# Shaping a helical minibinder against a MoaD/ThiS family protein

A tyrosine projects from a beta strand of our target, the MoaD/ThiS family protein from a Thermoprotei archaeon. Beside its ring lies a patch of hydrophobic strand residues, bordered by loops that offer backbone groups and acidic side chains.

Target sequence: MKVNVYFYGVLKKFAGYSHIEVEVEENTSIKKLVRAVIKKINKADFAERFYDRNRDFVKPDIVVLINDKDINLLEGEKTIIKEGNKIVFIPSIHGG

The starting minibinder, 64 residues long: MSDVELAEELLAIILKHPDELSDEEVEEMVSIYREIREKGKPSKEDRKAVKRFIKRFSSAKGLN

Here is the predicted structure of the unmutated complex.
């Protein structure tokens, strides 16, 4: 299935795109999508800004939205995404 | 408007107006969003900043 991923703020510069389309398996969690995004972008400086190895997820200062809703109001990193979902990653200036 | 509603409106504006905001401005507003999410309310200065930010875009509702 295909999902649309949008980067805001400084993440646009590190990714080299404001938007990408990512293909993943059915019933993929947002956690697994994050791994797929890192693999698709395939840039060390992007992964360094975006990914927290200790959490195996995004840095704590990055807000994650699925169809404009914060995953903290859903099932967090275990939230299952659906085809055509809009995924948004927005960084902040505070590490948390 | 409640603090939760301020946070929701803040995100809505960021998502709707990506080309009208600098990266720094987006990141600053999202930092306040996270503060509201984590602490239930912003500081006095941050509340003022959010209200000013929202007001900047409120004229677009029915004017242009």
């Amino acid at each position: 299935m295909k999902v649309n991923v949008y980067f805001y703020g400084v993440l646009k510069k590190f990714a080299g795109y404001s938007h990408i389309e990512v293909e993943v398996e059915e019933n993929t969690s947002i956690k697994k999508l994050v791994r797929a995004v890192i693999k698709k972008i395939n840039k060390a400086d992007f992964a360094e800004r975006f990914y927290d190895r200790n959490r195996d997820f995004v840095k704590p200062d990055i807000v994650v939205l699925i169809n404009d809703k914060d995953i903290n109001l859903l099932e967090g990193e275990k939230t299952i995404i659906k085809e055509g979902n809009k995924i948004v990653f927005i960084p902040s200036i505070h590490g948390g | 408007m409640s603090d939760v509603e301020l946070a929701e409106e803040l995100l809505a504006i960021i998502l709707k107006h990506p080309d009208e905001l600098s990266d720094e401005e987006v990141e600053e507003m999202v930092s306040i969003y996270r503060e509201i999410r984590e602490k239930g309310k912003p500081s006095k200065e941050d509340r003022k900043a959010v209200k000013r930010f929202i007001k900047r875009f409120s004229s677009a509702k029915g004017l242009n």

The binder's helix 1 lies against target Tyr8 and Leu65, while helix 2 runs past target Val63 and the stretch from Ile90 to Ile93. Each variant is made from the current lead, the best design so far, and compared with it. All structures and binding effects here are model predictions, so experiments might tell a different story.

## 1. Val30→Ala

Problem: What happens when Val30→Ala trims a side chain in helix 2?

Solution: The mutation is expected to enhance affinity, and this variant becomes the current lead. Valine touches target Val63, Ile90 and Ser92, whereas alanine keeps only Ser92. Space may be tight here, so that a smaller residue lets the helix settle more comfortably.

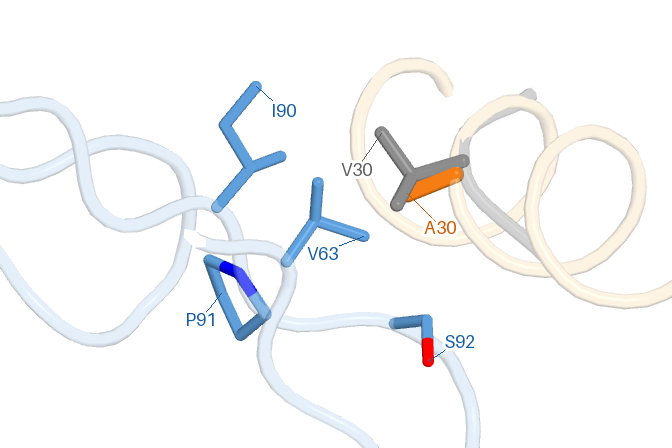
Val30→Ala, with the old side chain in gray, the new one in orange, and target Val63, Ile90, Pro91 and Ser92 in blue. Only one of the repeated predictions is pictured each time, with dashes for its possible hydrogen bonds; some don't hold up in repeat predictions, and the text doesn't count them.

## 2. Val26→Ile

Problem: Does the extra carbon of Val26→Ile, also in helix 2, matter?

Solution: It is predicted to be neutral, and the lead stands. Valine only grazes target Tyr8, Gly9, Ile90 and Pro91, while isoleucine rests against Tyr8. Binder Pro18 also meets that ring, but binder Glu27 loses target Gly9, so the small changes may cancel.

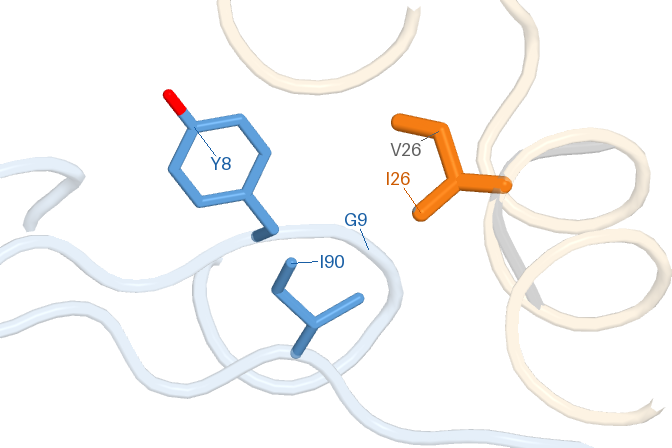
Val26→Ile beside target Tyr8, Gly9 and Ile90.

## 3. Ser31→Leu

Problem: How does helix 2 respond to Ser31→Leu, a swap from polar to hydrophobic?

Solution: Predicted binding is about the same, so serine stays. Its hydrogen bond to the backbone of target Ile93 gives way to leucine contacts with target Ser92 and His94, and binder Glu27 gains packing against Ile93. The added packing plausibly offsets the lost bond.

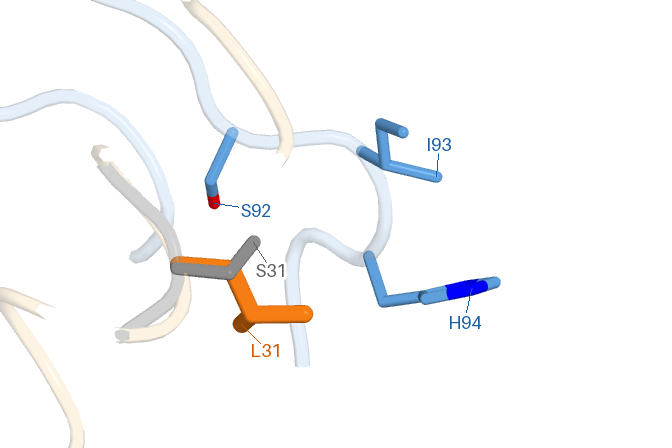
Ser31→Leu with target Ser92, Ile93 and His94.

## 4. Ile14→Trp

Problem: What does Ile14→Trp do by placing a large aromatic group in helix 1?

Solution: It is expected to hurt badly and is dropped. Isoleucine leans on target Tyr8; tryptophan meets target Ile90 instead, and binder Leu15 loses its contact with target Val88. The bulky indole probably disturbs how this helix sits on the strands.

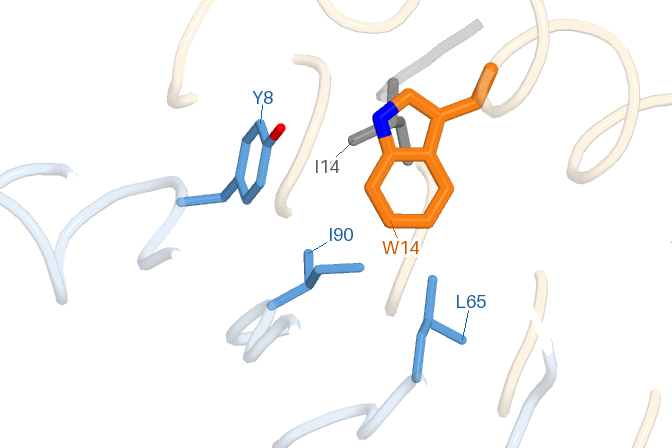
Ile14→Trp among target Tyr8, Leu65 and Ile90.

## 5. Val26→Asn/Glu27→Gln/Ser31→Gly/Arg34→Lys

Problem: How does Val26→Asn/Glu27→Gln/Ser31→Gly/Arg34→Lys, all in helix 2, fare?

Solution: The set is computed to be strongly unfavorable. Gln27 preserves the glutamate's contacts and Asn26 remains peripheral. However, Gly31 loses the hydrogen bond to the backbone of target Ile93, and Lys34 loses the one to target Ser92. Those losses, along with glycine's weak helix propensity, may outweigh gains such as a bond from binder Glu35 to target His94. No single mutation can be blamed.

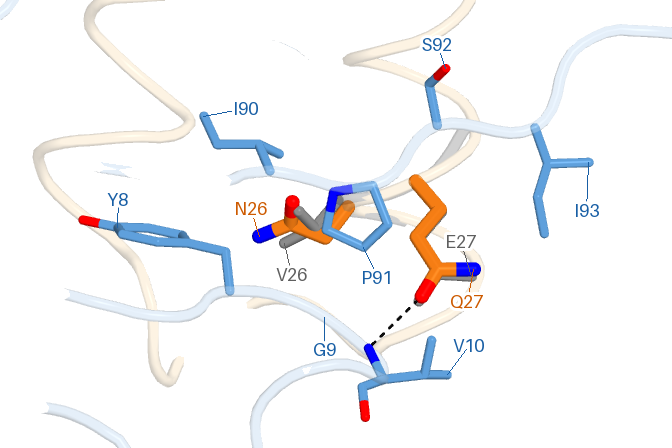
Glu27→Gln and Val26→Asn near target Tyr8 to Val10 and Ile90 to Ile93.

## 6. Leu11→Ala/Leu15→Ser/Ser31→Asn/Arg37→Phe

Problem: What follows from changing both interface helices with Leu11→Ala/Leu15→Ser/Ser31→Asn/Arg37→Phe?

Solution: This variant is predicted to be highly deleterious. In the lead, Leu11 touches target Leu65, and Leu15 nestles among target Tyr8, Leu65, Asp68 and Val88. Ser31 bonds to the target backbone, and Arg37 forms a salt bridge with target Asp70. The variant cannot be placed reliably, so its contacts are unknown, though the loss of hydrophobic leucines is a reasonable suspect.

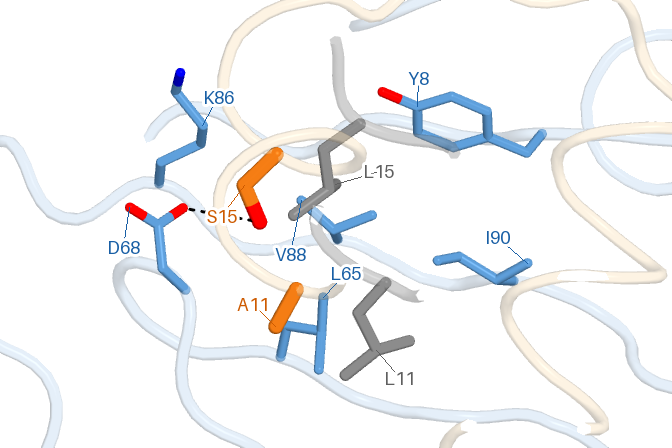
Leu15→Ser and Leu11→Ala with target Tyr8, Leu65, Asp68 and Val88.

## 7. Leu6→Ile/Asp23→Asn/Val26→Ile/Ser43→Ala

Problem: What is the effect of Leu6→Ile/Asp23→Asn/Val26→Ile/Ser43→Ala, spread over helix 1, helix 2 and a loop?

Solution: The combination is expected to help, and all four mutations enter the current lead. Asn23 gives up the aspartate's salt bridge with target Lys12 but touches target Val10 as well as Gly9, which Ile26 also meets. Binder positions 6 and 43 stay off the interface.

Elsewhere, binder Ile14, Pro18 and Arg37 gain target Ile90, Tyr8 and Leu73, respectively, while losses include the bond from binder Glu27 to the backbone of target Val10. The helices may be seated better overall. Val26→Ile looks neutral alone, and the credit cannot be divided further.

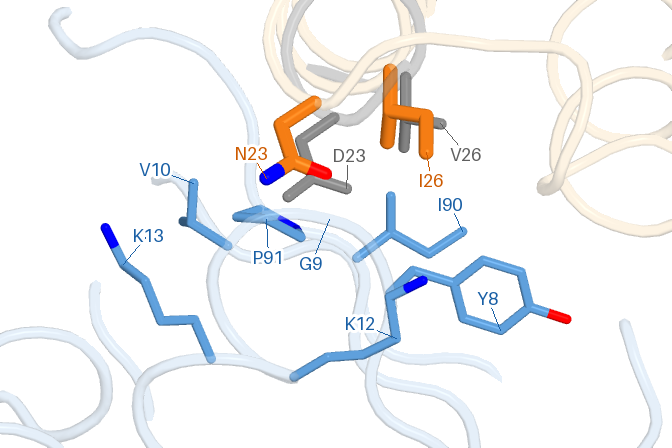
Asp23→Asn and Val26→Ile near target Tyr8, Gly9, Val10 and Lys12.

## 8. Glu27→Trp

Problem: What if Glu27→Trp exchanges a charge for a ring system in helix 2?

Solution: The swap is expected to reduce affinity sharply. Glutamate lies along target Val10, Pro91, Ser92 and Ile93, with a hydrogen bond between its main chain and that of Ile93. Tryptophan touches only target Val10 and His94, and the bond disappears. Its bulk likely holds the two backbones apart.

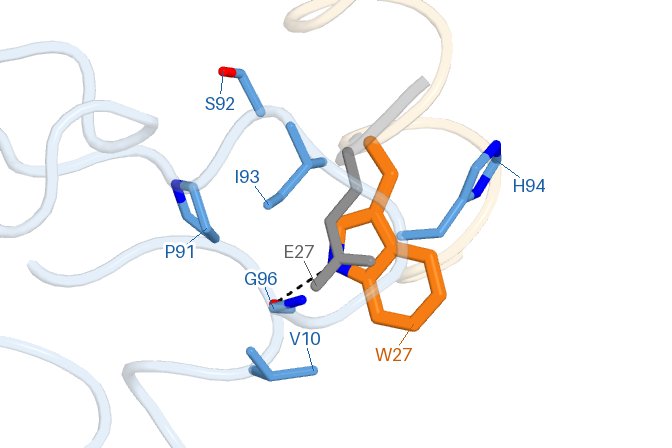
Glu27→Trp beside target Val10 and Pro91 to His94.

## 9. Leu11→Phe/Ile14→Val/Asn23→Glu/Arg34→Leu

Problem: Where does Leu11→Phe/Ile14→Val/Asn23→Glu/Arg34→Leu take the design?

Solution: It is computed to be very unfavorable. Phe11 shifts from target Leu65 to Ile90, and Val14 no longer reaches target Tyr8 or Ile90. Leu34 still touches target Asp61 and Val63 but cannot make arginine's hydrogen bonds to the Pro60 backbone and Ser92. Glu23 restores a salt bridge with target Lys12 and bonds to the Gly9 backbone, apparently too little to compensate.

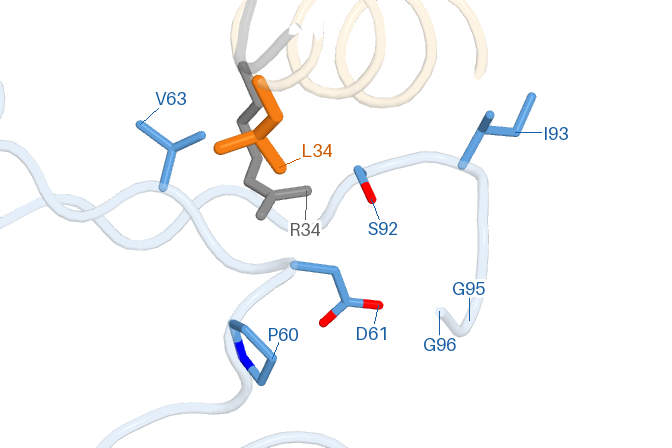
Arg34→Leu with target Pro60, Asp61, Val63 and Ser92.

## 10. Leu11→Ala/Leu15→Asp/Ile26→Val/Arg37→Gly

Problem: How do helices 1 and 2 take Leu11→Ala/Leu15→Asp/Ile26→Val/Arg37→Gly?

Solution: These mutations are expected to hurt severely, and no dependable bound arrangement emerges. They replace the leucines covering target Leu65, plus the residues touching target Gly9 and Leu73. In the lead's geometry, Asp15 would put a negative charge on a hydrophobic patch beside target Asp68, a plausible cost that this variant does not isolate.

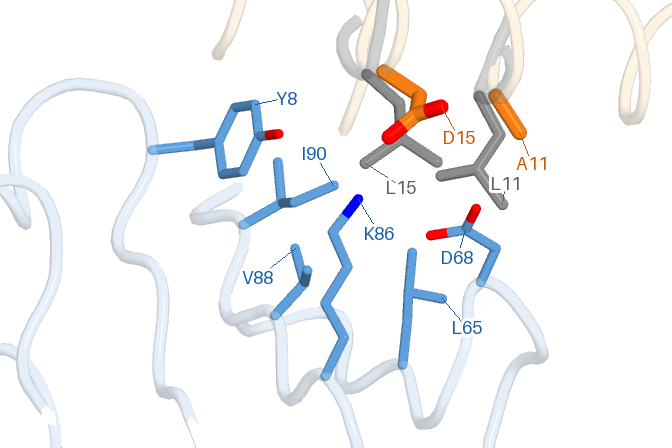
Leu15→Asp and Leu11→Ala, overlaid on the lead's pose, with target Tyr8, Leu65, Asp68 and Val88.

## 11. Ala30→Pro

Problem: What does Ala30→Pro do in the middle of helix 2?

Solution: Proline is predicted to be strongly deleterious. It keeps target Ser92 and adds Ile90, but binder Asn23 and Ile26 lose target Gly9, and binder Glu27 loses target Pro91. Proline lacks the amide hydrogen needed for helical bonding, so it probably distorts the helix and displaces these neighbors.

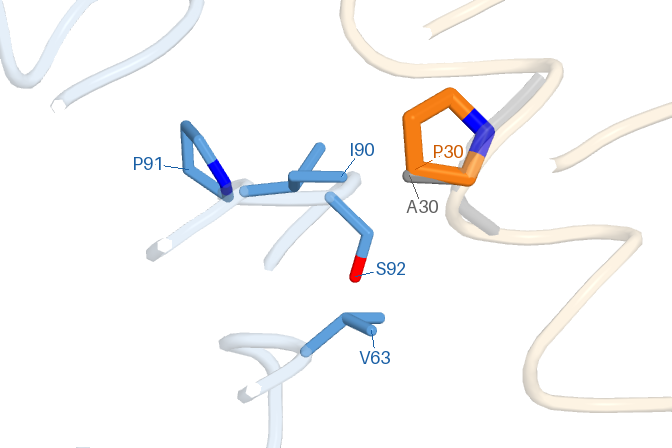
Ala30→Pro facing target Val63, Ile90, Pro91 and Ser92.

## 12. Leu11→Val/Leu15→Asn/Glu28→Leu/Ser31→Asn

Problem: What comes of Leu11→Val/Leu15→Asn/Glu28→Leu/Ser31→Asn, with two mutations in each interface helix?

Solution: Together they are expected to reduce affinity greatly. Val11 retains target Leu65, but Asn15 merely brushes the patch that leucine covers. Leu28 and Asn31 both touch target Ile93, although serine's hydrogen bond is gone. Since losing that bond is tolerated in variant 3, position 15 is the likelier cause.

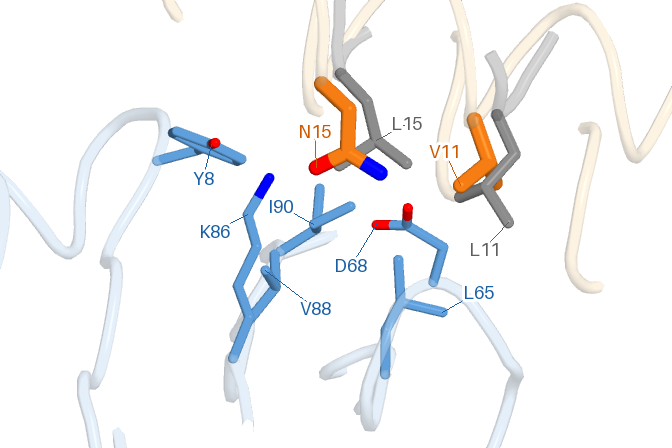
Leu15→Asn and Leu11→Val near target Tyr8, Leu65, Asp68 and Val88.

## 13. Glu28→Leu

Problem: What does Glu28→Leu in helix 2 contribute alone?

Solution: It is computed to be neutral and is not kept. Leucine rests against target Ile93, which glutamate hardly reaches, yet the contact brings no clear advantage. This suggests that the previous variant's penalty involves its other mutations.

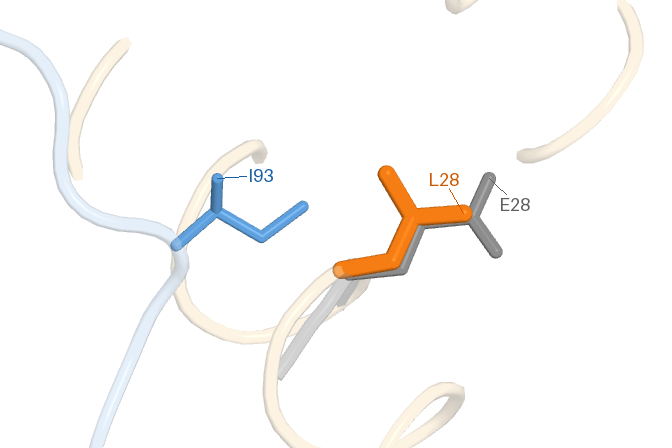
Glu28→Leu next to target Ile93.

## 14. Ala30→Gly/Ser31→Glu/Arg34→Glu/Glu38→Asp

Problem: How does a more acidic helix 2, made by Ala30→Gly/Ser31→Glu/Arg34→Glu/Glu38→Asp, compare?

Solution: It is predicted to be markedly deleterious. Gly30 only skims target Ser92, while Glu31 and Glu34 lose the bonds to the backbones of target Ile93 and Pro60, respectively. Position 38 stays out of contact. Glu34 still bonds to Ser92 but sits against target Asp61, so charge repulsion and a glycine-loosened helix could both contribute.

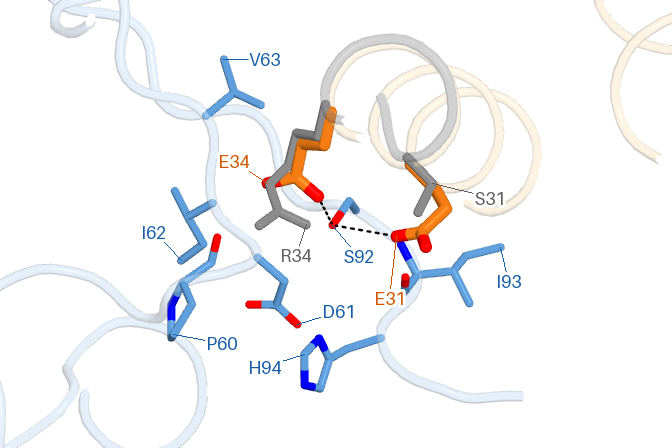
Arg34→Glu and Ser31→Glu with target Pro60, Asp61, Val63, Ser92 and Ile93.

## 15. Ser59→Lys

Problem: Does Ser59→Lys, which adds a positive charge to helix 3, change the picture?

Solution: It is expected to make little difference, and the lead is retained. Neither serine nor lysine makes lasting contact with the target, which probably leaves the new charge facing solvent.

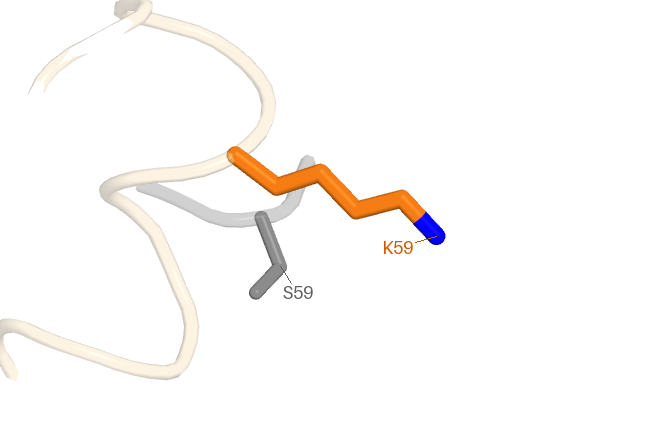
Ser59→Lys, with no target residue near enough to draw.

## 16. Glu9→Tyr

Problem: What about Glu9→Tyr, an aromatic substitution in helix 1?

Solution: The mutation is predicted to be neutral, so glutamate stays. Although this helix forms part of the interface, neither side chain at position 9 engages the target consistently.

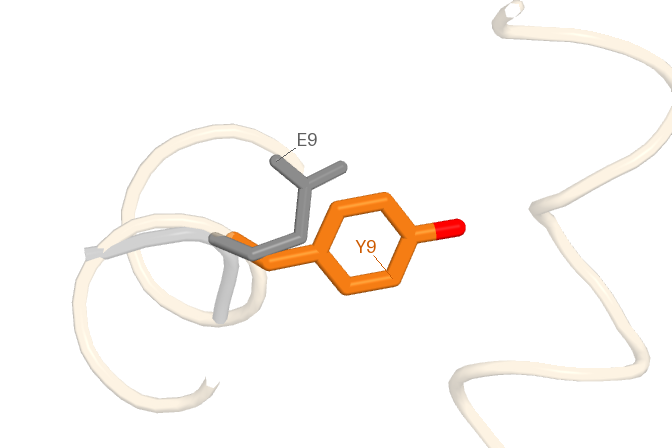
Glu9→Tyr, with no target residue within drawing range.

## What this target wants from a binder

The best design is variant 7, carrying Leu6→Ile/Asp23→Asn/Val26→Ile/Val30→Ala/Ser43→Ala relative to the start. It is computed to be far more favorable than the starting binder, and its interface is predicted with confidence.

Final sequence: MSDVEIAEELLAIILKHPDELSNEEIEEMASIYREIREKGKPAKEDRKAVKRFIKRFSSAKGLN

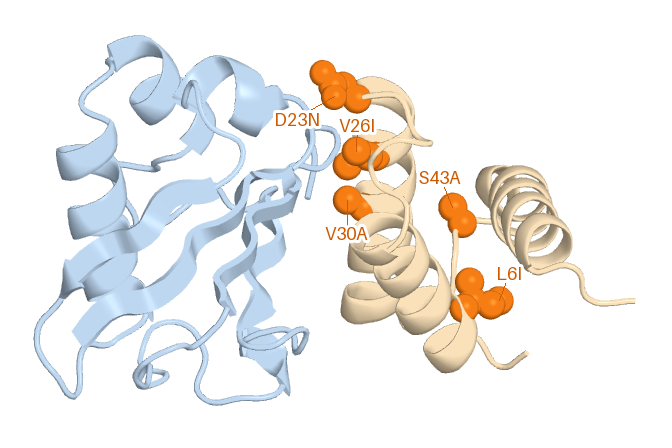
The final complex, with the target in pale blue, the binder in pale orange and the side chains that differ from the start as orange spheres.

On helix 1, the predictions favor medium-sized aliphatic residues. Binder Leu11, Ile14 and Leu15 together cover target Tyr8, Leu65, Val88 and Ile90, with binder Pro18 flanking the tyrosine. Every variant with a polar residue at position 15 fares far worse, though each carries other mutations too.

On helix 2, they favor a small alanine at position 30 and a slender side chain such as glutamate at 27, where the binder's backbone bonds to target Ile93. Arginine appears to suit position 34, linking target Pro60 and Ser92 beside acidic Asp61, although it is only ever replaced in combinations. Binder Asn23 and Ile26 meet the target's Gly9 loop and are supported as part of a group. Binder Tyr33 bonds to target Asp70 but is untested, while positions 28 and 31 tolerate leucine.

The predictions argue against tryptophan at binder positions 14 and 27, proline at 30 and, less directly, polar residues at 15 and acidic ones at 34.